Researcher: The target is an ABM domain-containing protein from Actinomycetes.

Target sequence: MSSGSGNMFSVYGQMTALPGRRDELIVLLLAGFRAGGDDSGLLHYSINTAFDDPDTIWLTQLWRDKDAHDETTRSERVAAVSRQVPPLLARQPDGAYGHTVHVGGRLTNG

Starting minibinder: SALEQVEEAFEEFEEVMEEYMRQIREVIRRLREGGEEGEEREEAEEELRDLIRAAIMYPYLFMFQLRPMLADLEQ

Modeller: All structures and binding outcomes here come from computation, and none is a measurement.

Researcher: Would R25E in the binder's first helix, with R49E in its second, likely compromise its hold on the target?

Modeller: Unlikely; the hold is predicted to tighten. Neither position touches the target steadily before or after. Elsewhere, binder Arg53 gains a hydrogen bond to the backbone of target Leu89, while binder Phe64 loses contact with target Val11. A more negative binder may suit the arginines on this face of the target, but that is an inference. Both mutations carry forward.

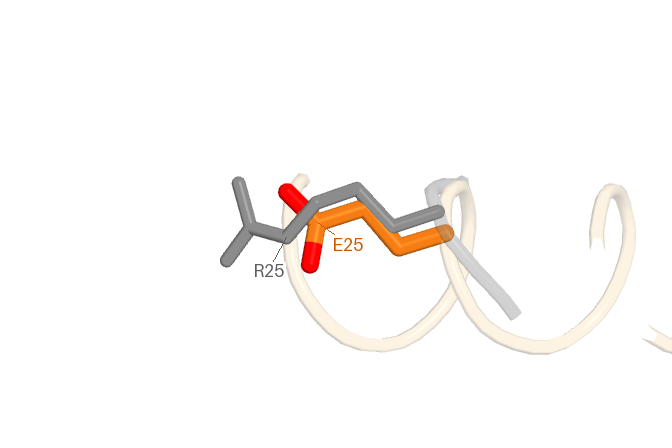
R25E, with no target residue near enough to draw; close-ups show old side chains in gray, new ones in orange and target residues in blue. Throughout, dashed lines are the polar contacts of just the one model drawn; the text goes by what most predictions agree on, which may be fewer bonds.

Researcher: What's the predicted effect of Y20D, in the first helix?

Modeller: Negative, strongly so. Binder Tyr20 hydrogen-bonds to the backbone of target Arg83, and with aspartate the complex has no reliable arrangement. The short, charged side chain may replace neither the tyrosine's reach nor its packing.

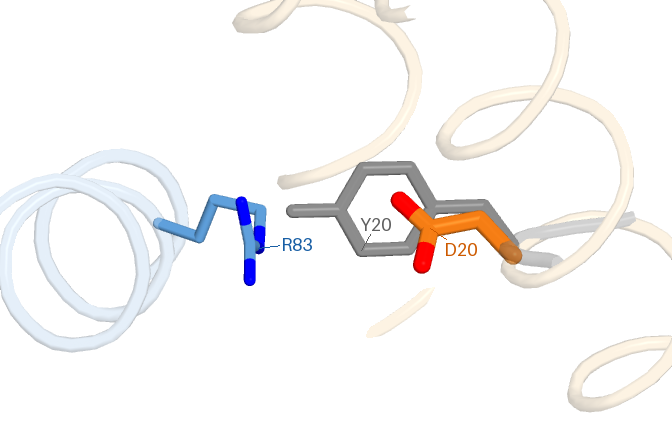
Y20D overlaid on the earlier pose, beside target Arg83.

Researcher: Does A9T with V16L, both in the first helix, help or hurt?

Modeller: It hurts predicted binding. Binder Ala9 grazes target Arg74 and binder Val16 rests against target Arg83, whereas the variant's placement is uncertain. Both replacements are larger, so crowding is plausible, though neither can be singled out.

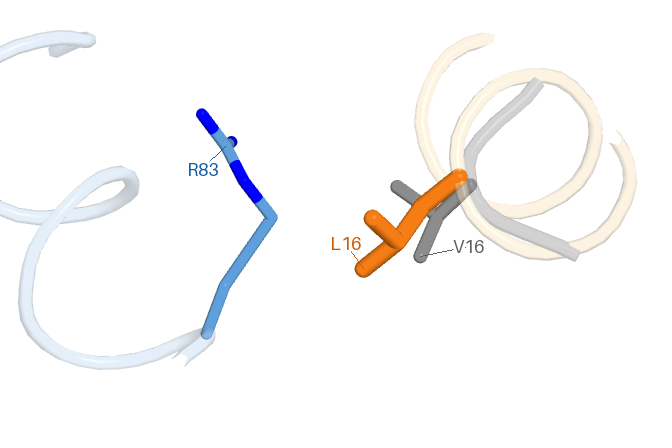
V16L beside target Arg83.

Researcher: Does binding get worse or better with Q5P in the first helix and R67Q in the second?

Modeller: Most likely neither, by the prediction. Binder Arg67 forms a salt bridge with target Asp94 and hydrogen-bonds to the backbone of Gly95; glutamine keeps only the packing on target Tyr97. Binder Val16, Tyr20 and Arg53 also lose contacts. However, Pro5 sits more firmly against target Arg74 than Gln5 does, and binder Phe64 picks up target Ala96, which may compensate. The best design so far stays.

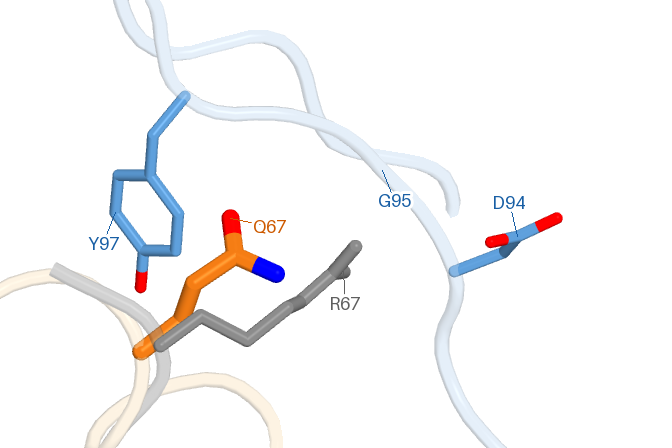
R67Q with target Asp94, Gly95 and Tyr97.

Researcher: Would R67W, with Q75D at the binder's tail, likely compromise the hold?

Modeller: Yes, the predicted hold is much weaker, with no dependable pose. Binder Gln75 has no lasting target contact, so suspicion falls on tryptophan, which cannot form Arg67's salt bridge. Since the glutamine variant loses that bridge too, bulk may matter more, although Q75D could contribute.

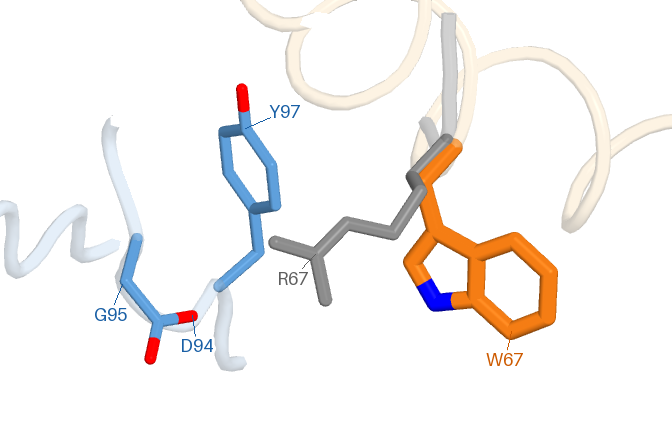
R67W with target Asp94, Gly95 and Tyr97.

Researcher: What's the effect of M57D with R67A, both in the second helix?

Modeller: Negative, by a wide margin in the prediction, and the binder finds no clear placement. Binder Met57 lies against target Pro86, Leu89 and Arg91, a largely nonpolar patch where burying a charge should be costly. Alanine also removes the Arg67 side chain's bonds, so either mutation could be responsible.

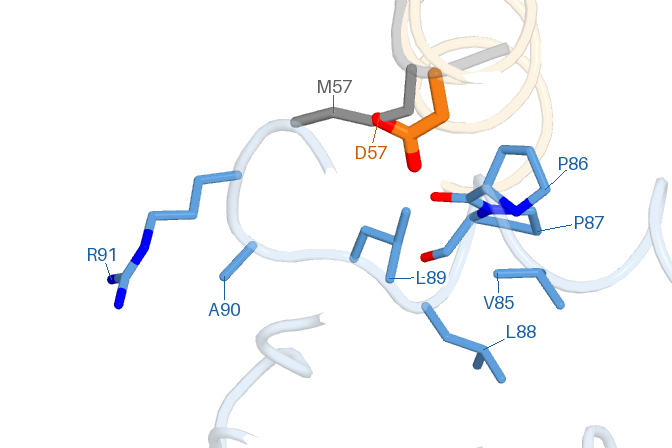
M57D overlaid on the earlier pose, near target Pro86, Leu89 and Arg91.

Researcher: Does M63R, in the second helix, help or hurt?

Modeller: It helps predicted binding. Binder Met63 has no consistent target contact, while arginine just brushes target Gln92, and binder Phe64 regains target Val11. A long, charged side chain may suit this edge of the interface better than a greasy one. M63R joins the best design so far.

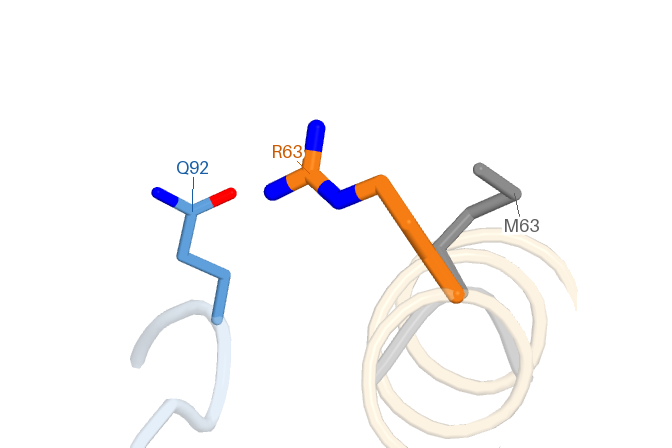
M63R beside target Gln92.

Researcher: Is binding worse or better with A9D in the first helix and F64V in the second?

Modeller: Much worse, the prediction says, with no trustworthy pose. Binder Ala9 now makes no regular target contact, but Phe64 covers target Val11 and the strand from Asp94 to Tyr97, forming a backbone hydrogen bond with Tyr97. Valine probably leaves much of that surface bare and favors helix less, though A9D may share the blame.

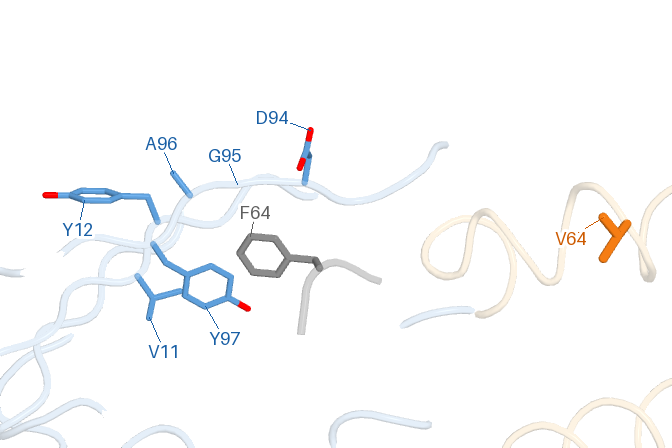
F64V overlaid on the earlier pose, with target Val11, Tyr12 and Asp94 through Tyr97.

Researcher: Would Y20W in the first helix, with R53K in the second, likely compromise the hold?

Modeller: Yes, severely, as modelled; the docking becomes uncertain. Tryptophan lacks the hydroxyl that binder Tyr20 can offer target Arg83, and lysine lacks the flat tip of binder Arg53, which leans on target Leu18 and Pro87. Even these similar residues may fit poorly, but their effects can't be separated.

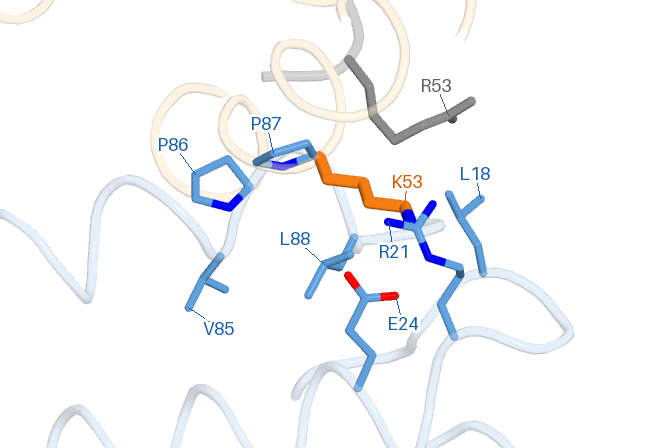
R53K overlaid on the earlier pose, near target Leu18, Arg21 and Pro87.

Researcher: What's the effect of R63K?

Modeller: Neutral, in the prediction. Lysine gives up binder Arg63's faint touch on target Gln92 at no clear cost. That suggests the advantage over methionine comes from charge or polarity more than from that contact. Arginine stays.

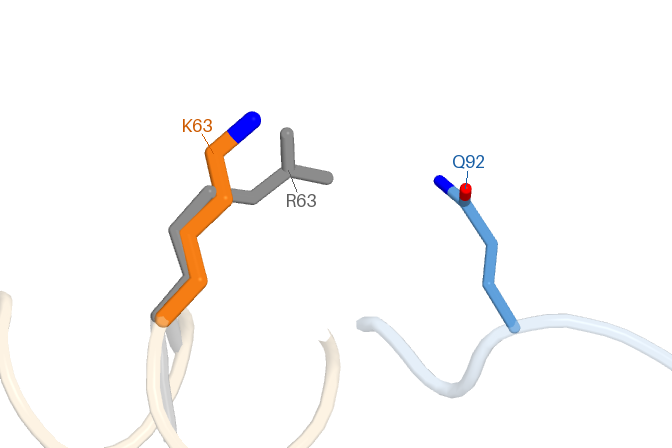
R63K beside target Gln92.

Researcher: Does P68A, late in the second helix, help or hurt?

Modeller: It hurts the computed binding. Like binder Pro68, alanine keeps a backbone hydrogen bond to target Lys66 and packs against Tyr97. Binder Glu12 even moves away from the like-charged target Glu76, so the contacts don't explain the decline. Proline's rigid ring may shape this end of the helix.

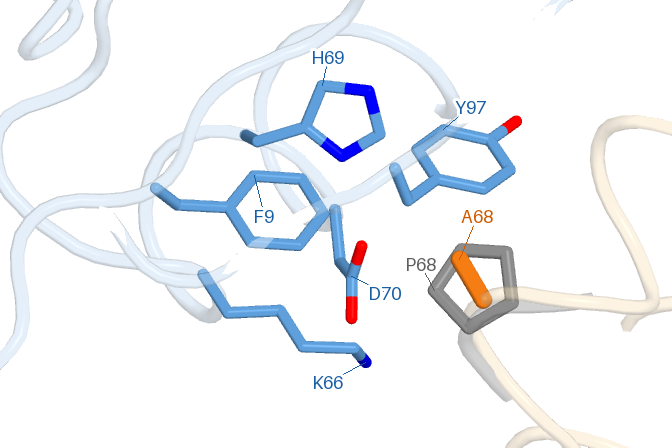
P68A with target Lys66, His69, Asp70 and Tyr97.

Researcher: Does binding get worse or better with M57Q alone?

Modeller: Far worse, most likely; no convincing complex is predicted. Glutamine is about as long as binder Met57, but brings a polar amide to target Pro86, Leu89 and Arg91. Together with the aspartate variant, this suggests the pocket needs a hydrophobic side chain.

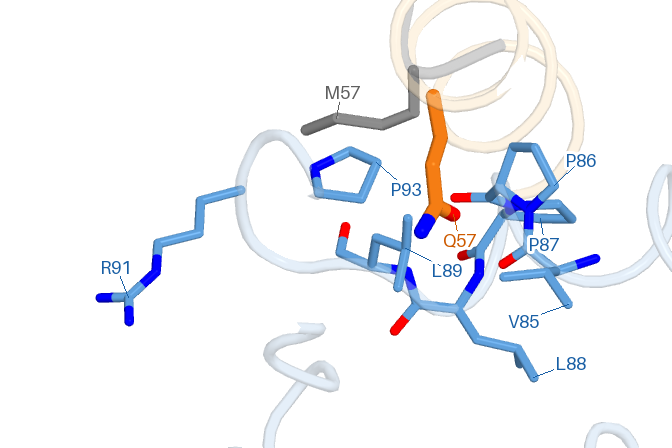
M57Q overlaid on the earlier pose, near target Pro86, Leu89 and Arg91.

Researcher: Would D50E with F64L, both in the second helix, likely compromise the hold?

Modeller: Yes, the expected loss is large, and the pose is unreliable. Binder Asp50 only skims target Arg21 and Pro87, so losing Phe64's broad contact is the likelier cause, though it isn't isolated. Leucine is hydrophobic, but like valine it has no flat ring to lay along the target strand.

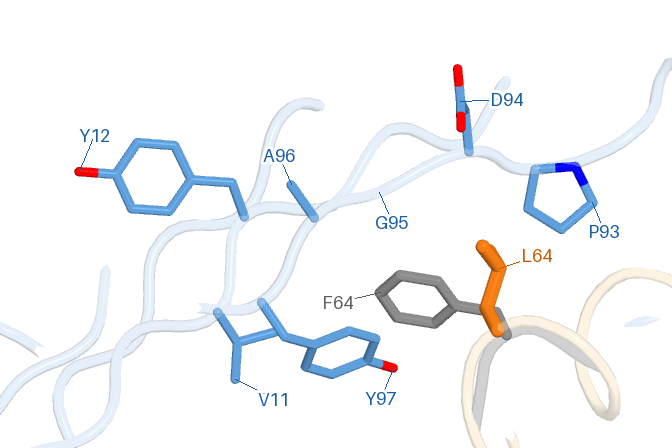
F64L with target Val11, Tyr12 and Pro93 through Tyr97.

Researcher: And, the effect of R32E in the first helix with F64W?

Modeller: Neutral, as computed. Binder position 32 stays clear of the target. Trp64 keeps contact with target Asp94, Gly95 and Tyr97, trades Val11 and Ala96 for Gly13, Met15 and Pro93, and adds a second hydrogen bond to Tyr97. This fits a preference for an aromatic ring, but brings no clear gain, so neither mutation is kept.

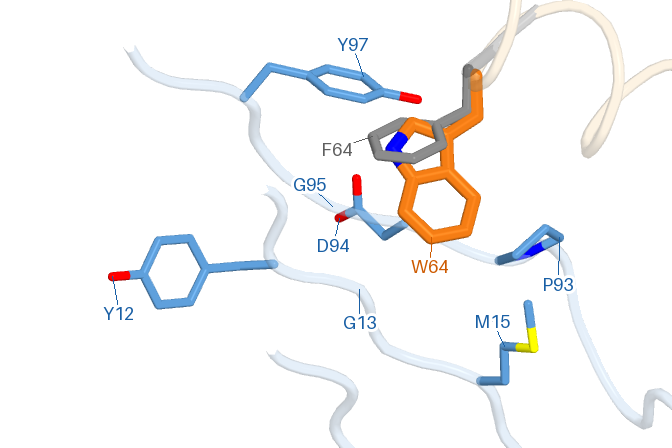
F64W with target Gly13, Met15, Pro93, Asp94, Gly95 and Tyr97.

Researcher: Does Q5N with E8K, early in the first helix, help or hurt?

Modeller: Neither, according to the prediction. Binder position 5 still only grazes target Arg74, and position 8 has no steady contact. Binder Glu12 loses its salt bridge to target Arg83 but also escapes target Glu76, and those changes may cancel. The best design so far is unchanged.

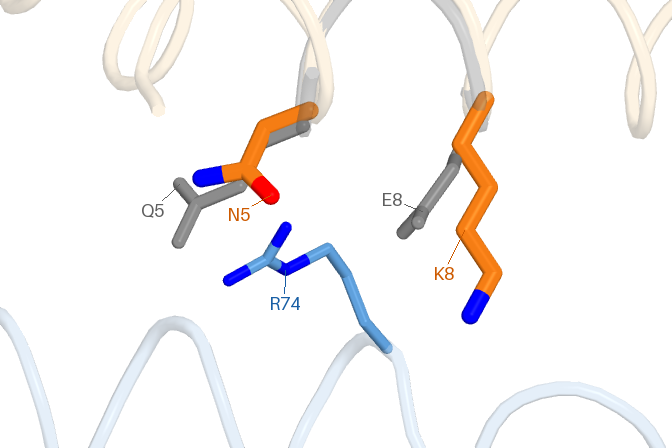
Q5N and E8K, with target Arg74.

Researcher: Is binding worse or better with V27A in the first helix and P59A in the second?

Modeller: Better, most likely, in the model. Neither position contacts the target steadily before or after. Binder Met57 gains target Gln92, while binder Val16 and Tyr20 let go of target Arg83, and binder Arg53 leaves target Pro87. Alanine favors helices more than valine or proline does, so the binder may seat itself better, but neither mutation earns the credit alone. Both carry forward.

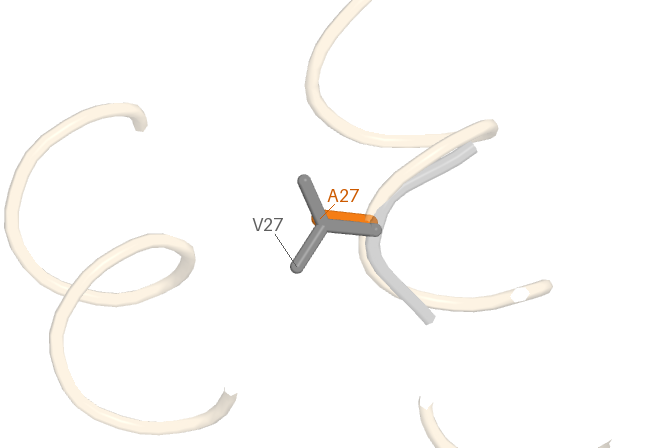
V27A, with the old binder overlaid on the new pose and no target residue near enough to draw.

Researcher: Would Q65V, in the second helix, likely compromise the hold?

Modeller: Yes, the predicted hold weakens. Binder Gln65 lightly touches target Ser82 and Tyr97, and valine reaches only Tyr97. That small difference hardly explains the result; a branched, nonpolar residue may suit this helical position poorly.

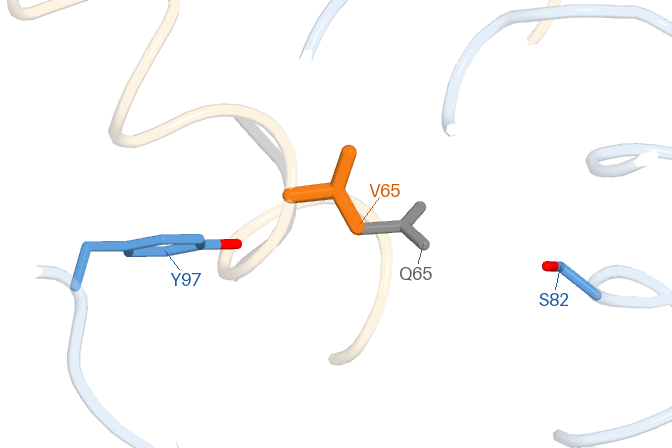
Q65V with target Ser82 and Tyr97.

Researcher: Which design comes out best overall?

Modeller: The one carrying R25E, V27A, R49E, P59A and M63R. Its predicted binding is far better than the starting design's, and its modelled interface is confident.

Final sequence: SALEQVEEAFEEFEEVMEEYMRQIEEAIRRLREGGEEGEEREEAEEELEDLIRAAIMYAYLFRFQLRPMLADLEQ

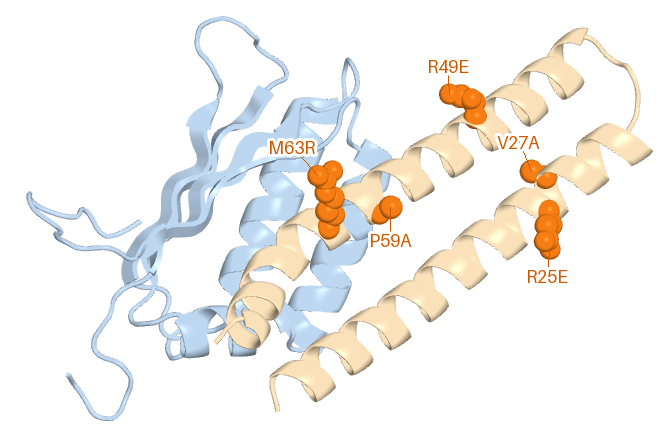
The final complex, with the target pale blue, the binder pale orange and side chains that differ from the start as orange spheres.

Researcher: What does this target want from a binder?

Modeller: The predictions favor a helix laid across the target's Pro86 to Tyr97 stretch. They favor hydrophobic methionine at binder position 57, against target Pro86, Leu89 and Arg91, and an aromatic ring at 64, along the target strand. Binder Ala54, Tyr58, Tyr60 and Leu61 pack around the target's prolines. Binder Arg67 and Asp72 pair with target Asp94 and Lys66, although glutamine at 67 is tolerated in one combination.

On the binder, they also favor keeping Tyr20, Gln65 and Pro68, and having arginine or lysine at 63. The gains come from the rim and from positions off the interface, through the glutamate pair at 25 and 49 and the alanine pair at 27 and 59. They argue against polar residues at 57 and, less certainly because those mutations come in pairs, against small aliphatic residues at 64 and tryptophan or alanine at 67.